Scientist: The target is a phage tail protein from Pseudomonas: MSIFFAASTSGFYSEEIHGGAIPDDAVEITAEEHAALLSGQASGKLIARGADGRPALVDPLPPTDEEMAAVAKMKCDQLLSIATLRIAPLQDAIDLDEATATELASLKAWRQYRVAVNRVPEQQGYPGTIDWPRQPGDPQ

The starting binder is a nanobody: EVQLVESGGGQVETGGSLRLSCQASGSDFSDYSMAWFRQRPGKEREFVATIMAIGGSTTYGSSVKGRFTISRDNAKSTVYLQMNSLKPEDTAVYYCYALSLSSNSWGQGTQVTVSS

Co-folded model of the target and the binder:
């Protein structure tokens, strides 16, 4: 499969997938070059136009507050979902008057955690510096 | 750790549709909440859509709500973005993002170009 890089779009293309939509400035790259570029991108580099129109890896600009907030919100929502799943059966045990002392302690800890996660956006350093609450049961 | 590869980008006319795919490899895909972000020309990277690992709930950016649909197929370790009613302002590099409790990863991006 022939792989192309177009400096005008900073994108990768193949004849089989993109055909006539491949930009006129595209240059063919080897599978080794493509794999190396993807590996660099996975480690946090950006792919940019080099001096010869070929792709090169460069360091990214720092993420914006908006980008960081979106990523942080996604993590908050994930942690809230986990806490909610852990709380539900503990609450059931209380509602049925069958909760053990261990279950009561766990419920309190998970509720404190869920409250703390929900308040992450209120932290002074948000979204650039976040003090993530420690999950119940995590090693100290 | 998970590696992500986007595909399905290309050129389409205003009002058209595209479906983006993001193939994950490595760790257990079902543990990852997945998202799409995009970077429009001259703009900062912005949120497009999220699908959560637990419960599969979805959230959309206001500019794409009603037109875009995120979905996932855990058996194929793939997340999708169905883009309908495309507009020139949807022209961007679209990035796949994966988040678990222990790791996160970005894809390489795929270009979507919507012509007038």
């Amino acid at each position: 499969m022939s792989i192309f890089f177009a400096a005008s779009t900073s994108g990768f293309y193949s004849e089989e997938i993109h055909g006539g939509a491949i930009p006129d400035d595209a240059v063919e790259i080897t599978a080794e070059e493509h794999a190396a570029l993807l590996s660099g991108q996975a480690s946090g580099k950006l792919i940019a136009r080099g001096a010869d129109g070929r792709p090169a890896l460069v360091d990214p600009l720092p993420p914006t507050d908006e980008e960081m907030a979106a990523v942080a919100k996604m993590k908050c929502d994930q942690l809230l979902s986990i806490a909610t799943l852990r709380i539900a059966p503990l609450q059931d045990a209380i509602d049925l008057d069958e909760a053990t002392a261990t279950e009561l302690a766990s419920l309190k800890a998970w509720r404190q955690y869920r409250v703390a996660v929900n308040r992450v956006p209120e932290q002074q350093g948000y979204p650039g510096t976040i003090d993530w609450p420690r999950q119940p049961g995590d090693p100290q | 750790e998970v590696q992500l590869v986007e595909s399905g980008g290309g050129q389409v006319e205003t009002g058209g549709s595209l479906r983006l795919s993001c193939q994950a490899s490595g760790s257990d895909f079902s543990d990852y909440s997945m998202a799409w972000f995009r970077q429009r020309p001259g703009k900062e990277r912005e949120f497009v859509a999220t699908i959560m690992a637990i419960g599969g709930s979805t959230t959309y950016g206001s500019s794409v709500k009603g037109r875009f649909t995120i979905s996932r197929d855990n058996a194929k370790s793939t997340v999708y973005l169905q883009m309908n009613s495309l507009k020139p302002e949807d022209t961007a590099v679209y990035y796949c993002y994966a988040l678990s409790l222990s790791s996160n990863s970005w894809g390489q991006g795929t270009q979507v170009t919507v012509s007038s």

Where do they meet?

Colleague: Mostly along a helical stretch of the target from Glu66 to Leu85, numbering each chain sequentially rather than by an antibody scheme. Every structure is predicted, and every effect comes from comparing computed interfaces, not from measurement.

Target Met74 sits in the middle, surrounded by binder Ala35, Thr50, Tyr97 and Leu99, while target Gln78 hydrogen-bonds to binder Ser33 and the backbone of Leu99. At one end, the binder's framework Arg45 forms a salt bridge with target Glu67. At the other, binder Ile54 rests against target Ser81, Ile82 and Leu85.

Scientist: Is the S100Y mutant, in CDR3, a stronger or weaker binder than the starting design?

Colleague: Stronger, by prediction, so it becomes the baseline. Both serine and tyrosine only graze target Gln78, but the pose shifts: binder Leu101 leaves target Ile82 and gains a backbone hydrogen bond to Gln78. The benefit may therefore be indirect, with the bulky ring altering how the loop settles.

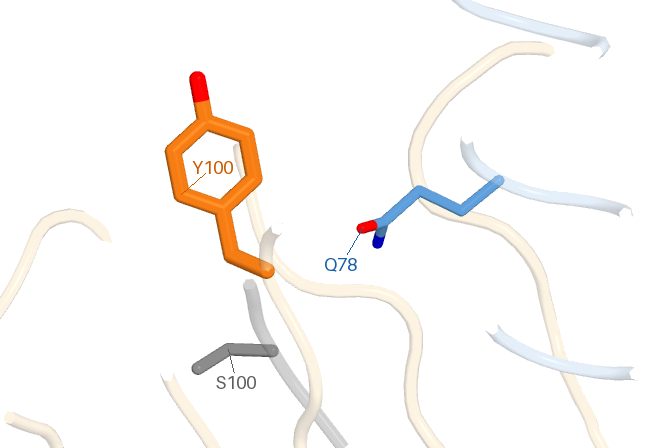
S100Y beside target Gln78, with the old side chain in gray, the new one in orange and the target in blue. Only one of the repeated predictions is pictured each time, with dashes for its possible hydrogen bonds; a bond that most other predictions lack is treated as absent in the text.

Scientist: Summarise what L99V, also in CDR3, does to binding.

Colleague: Greatly reduced predicted binding. Binder Leu99 lies against target Met74 and Lys75 while its backbone bonds to Gln78, and the mutant cannot be placed reliably. Valine is also hydrophobic, but it is shorter and branches nearer the backbone, so it probably cannot fill the same space.

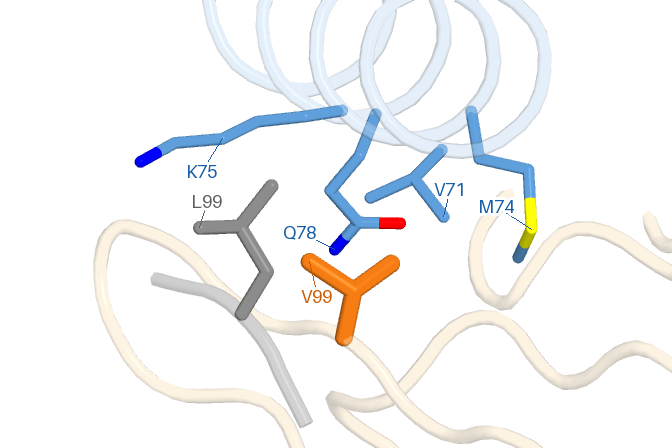
L99V with target Val71, Met74, Lys75 and Gln78.

Scientist: True or false: Y100V makes the nanobody a weaker binder.

Colleague: True, it is predicted to be far weaker, so Tyr100 stays. The tyrosine only brushes target Gln78, and the valine mutant has no dependable pose, so the contacts don't explain a loss this large.

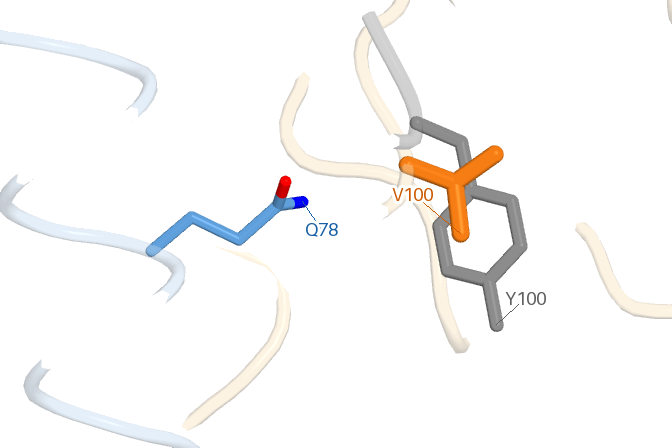
Y100V next to target Gln78.

Scientist: Does T50I, in CDR2, bind more or less strongly than the baseline?

Colleague: Much less strongly in the prediction. Binder Thr50 touches target Met74, and with isoleucine no convincing complex emerges. A greasier residue looks natural beside methionine, but the added branched bulk may fit poorly, or the lost hydroxyl may matter.

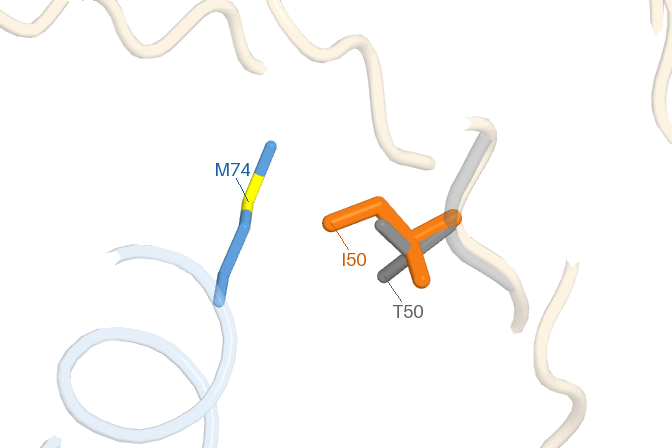
T50I near target Met74, with the mutant laid onto the baseline's pose.

Scientist: What is the consequence of A35L/Y100K, changing CDR1 and CDR3 together?

Colleague: Sharply reduced modelled binding. Binder Ala35 sits against target Met74 and Tyr100 skims Gln78, while the mutant's placement is uncertain. Leucine might crowd the methionine, and lysine might remove whatever tyrosine does for the loop, but neither change can be blamed separately.

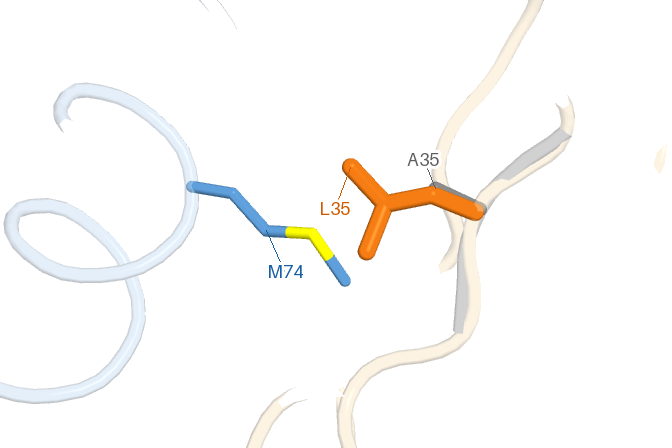
A35L near target Met74, with the mutant superimposed on the baseline's pose.

Scientist: True or false: I54Q, in CDR2, weakens binding.

Colleague: True, predicted binding is weaker. In the baseline, binder Ile54 covers target Ser81 and Ile82. The mutant gives no trustworthy pose, but a polar amide is plausibly a poorer partner for the target's isoleucine.

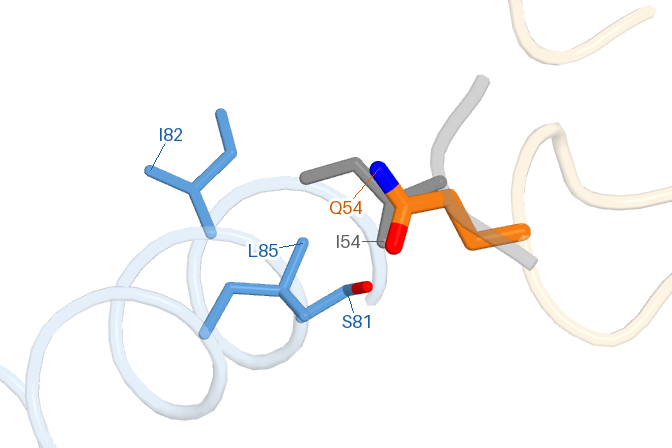
I54Q with target Ser81, Ile82 and Leu85.

Scientist: And I54S, stronger or weaker than the baseline?

Colleague: Far weaker, as computed. Again, no clear arrangement replaces the contacts with target Ser81 and Ile82. Serine is small as well as polar, so it may cover this patch even less than glutamine does. Ile54 stays.

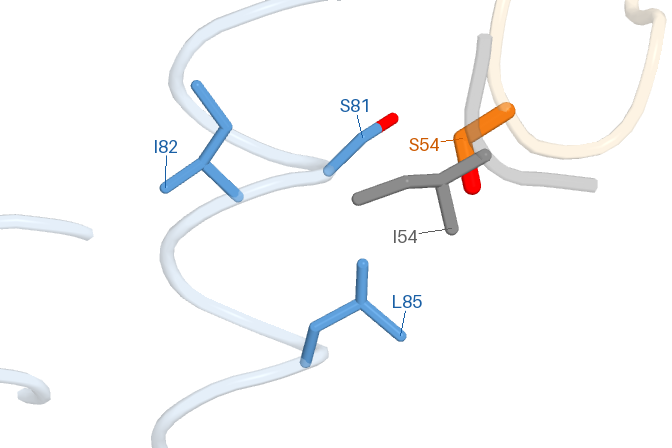
I54S with target Ser81, Ile82 and Leu85.

Scientist: Sum up the effect of L99F.

Colleague: A large drop in predicted binding. Leucine's fit against target Met74 and Lys75 gives way to an uncertain pose. Phenylalanine keeps the hydrophobic character, but its rigid ring may be too broad. Taken with valine, that suggests shape matters here.

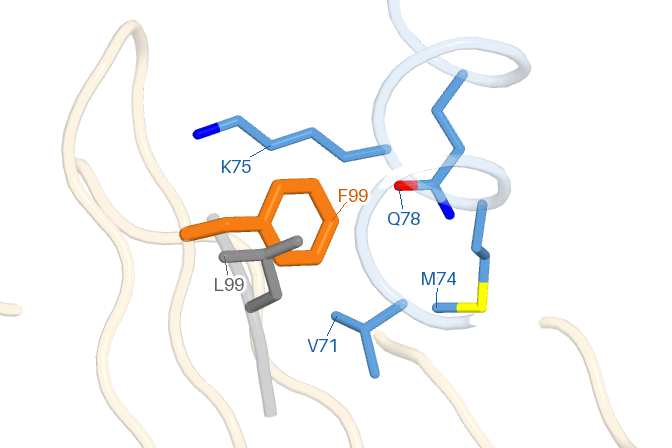
L99F among target Val71, Met74, Lys75 and Gln78.

Scientist: True or false: T50R makes a weaker binder.

Colleague: False, it is predicted to be stronger, and the baseline becomes T50R/S100Y. Threonine contacts only target Met74. As the pose shifts, arginine keeps that contact and also lies against target Asp77, forming a salt bridge with it. Unlike isoleucine, it has a long, flexible stem that can pass the methionine and deliver a charge beyond it. That pairing apparently outweighs the nearby positive charge of target Lys73.

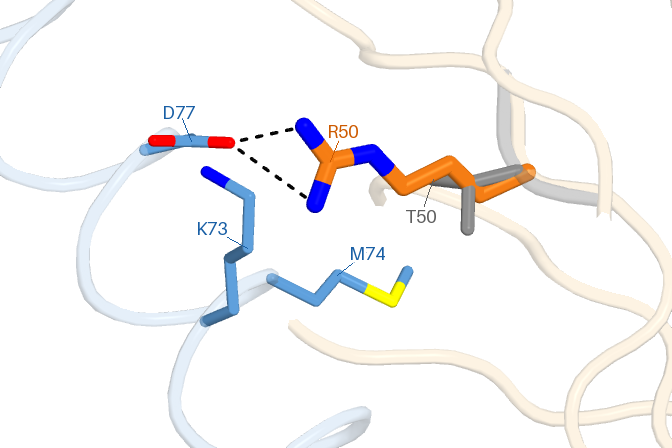
T50R with target Lys73, Met74 and Asp77, the previous binder laid onto the new pose.

Scientist: Is S102D, in CDR3, stronger or weaker than this baseline?

Colleague: Neither, the prediction puts it about on par, and it is not carried forward. Binder Ser102 hardly reaches target Lys75, whereas aspartate forms a salt bridge with it. The cost of pulling both charges away from water may cancel their attraction.

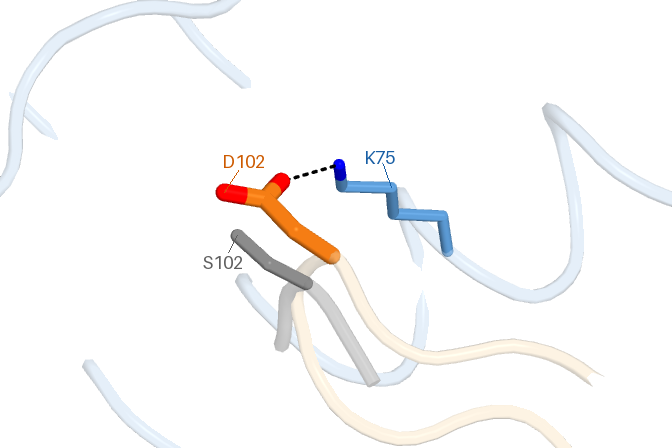
S102D beside target Lys75.

Scientist: How would you summarise Y97R, in the same loop?

Colleague: Heavily reduced binding is expected. Binder Tyr97 lies over target Val71 and Met74, and with arginine no reliable pose is found. It probably trades a broad nonpolar surface for a charge that those two residues cannot satisfy.

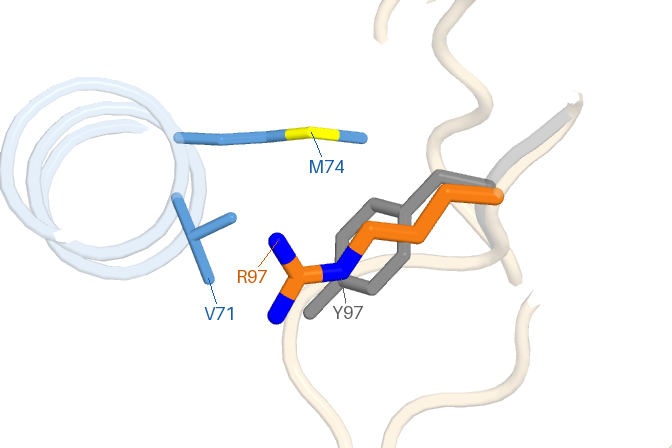
Y97R with target Val71 and Met74, the mutant laid onto the baseline's pose.

Scientist: True or false: I54F weakens the interaction.

Colleague: True, and the predicted loss is large. In this baseline, binder Ile54 spans target Ser81, Ile82 and Leu85, but phenylalanine retains only Leu85. Farther away, binder Phe47 loses its contact with target Ala70. The ring seems unable to nestle against the helix, so being hydrophobic is apparently not enough.

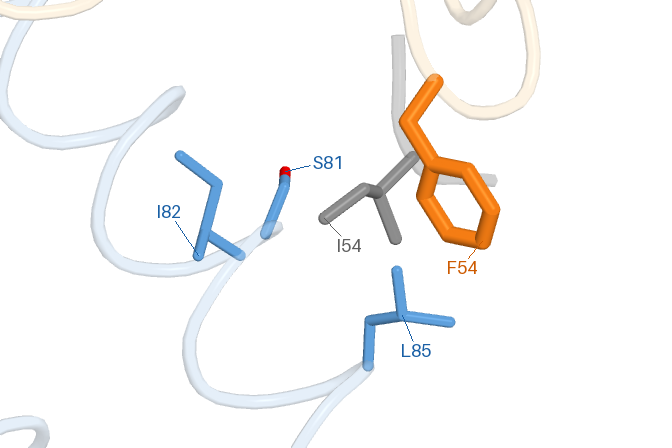
I54F with target Ser81, Ile82 and Leu85.

Scientist: Does L99R come out stronger or weaker than the baseline?

Colleague: Much weaker, as modelled. Where leucine nests against target Met74 and Lys75, arginine leaves the placement unresolved. It would bring a longer, positively charged side chain next to a methionine and a lysine, probably a mismatch in both shape and charge.

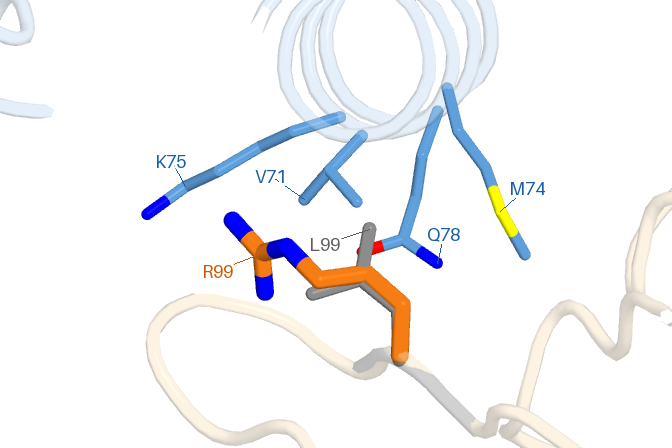
L99R with target Val71, Met74, Lys75 and Gln78, the mutant overlaid on the baseline's pose.

Scientist: Summarise the consequence of Y97F/N104T, both in CDR3.

Colleague: Enhanced predicted binding, and both changes join the baseline. Binder Phe97 keeps tyrosine's contacts with target Val71 and Met74, while neither asparagine nor threonine at 104 touches the target consistently. Dropping the ring's hydroxyl may suit that nonpolar patch, or threonine may help shape the loop. This mutant cannot tell us which change matters.

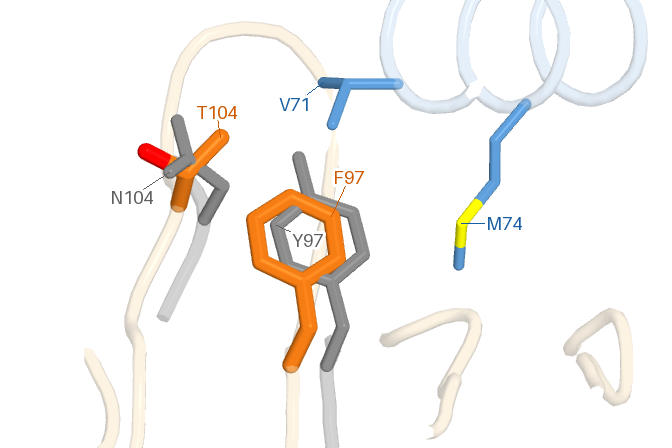
Y97F/N104T with target Val71 and Met74.

Scientist: True or false: M52T, in CDR2, makes a weaker binder.

Colleague: True, far weaker by prediction, so Met52 stays. It stretches across target Met74, Asp77 and Gln78, whereas threonine makes no lasting contact. The disturbance spreads: binder Arg50 leans on target Lys73 instead of Asp77, binder Ile54 loses target Ile82, and binder Leu101 loses a backbone hydrogen bond to target Lys75. Binder Glu46 also comes near the like-charged target Glu66. Methionine's reach seems to help seat the whole interface.

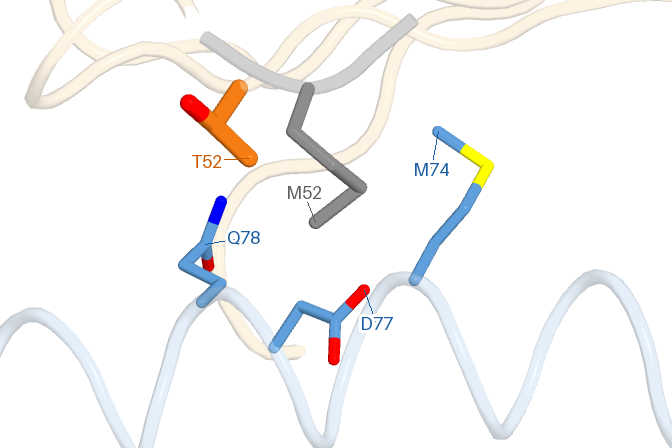
M52T with target Met74, Asp77 and Gln78.

Scientist: Which design is best overall?

Colleague: T50R/Y97F/S100Y/N104T, which is predicted to bind far better than the start, although confidence in its interface is only moderate. Its sequence is: EVQLVESGGGQVETGGSLRLSCQASGSDFSDYSMAWFRQRPGKEREFVARIMAIGGSTTYGSSVKGRFTISRDNAKSTVYLQMNSLKPEDTAVYYCFALYLSSTSWGQGTQVTVSS

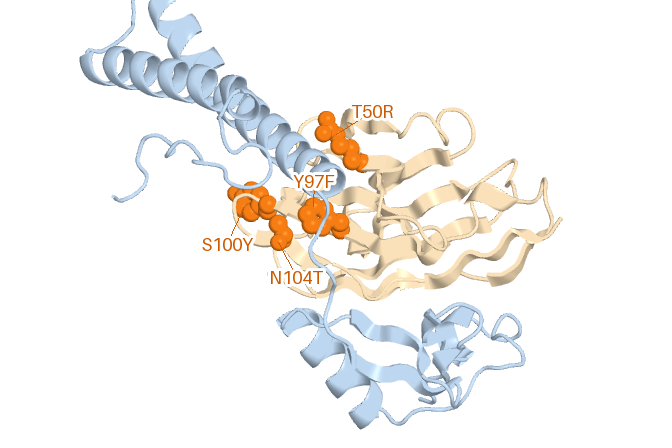
The whole final complex, with the target in pale blue, the binder in pale orange and the side chains that differ from the start as orange spheres.

Scientist: So what does this target want from a binder?

Colleague: The predictions favor closely fitted nonpolar side chains along its helix: binder Phe97 and Leu99 around target Met74, a long Met52 reaching to Gln78, and Ile54 against Ile82 and Leu85. They favor binder Arg50 opposite target Asp77, and tyrosine at binder position 100 despite its minimal contact. The best design also keeps the small Ala35, the hydrogen bonds to target Gln78 and the salt bridge from Arg45 to target Glu67. Phe97's advantage over tyrosine is seen only together with Thr104.

On the binder, they argue against shrinking, enlarging or charging Leu99, making Ile54 polar or aromatic, and shortening Met52, as well as against isoleucine at 50, arginine at 97 and valine at 100. Nor does an extra salt bridge guarantee better predicted binding, as Asp102 shows. The pattern they favor is a snug hydrophobic center on target Met74, with complementary charges beside it.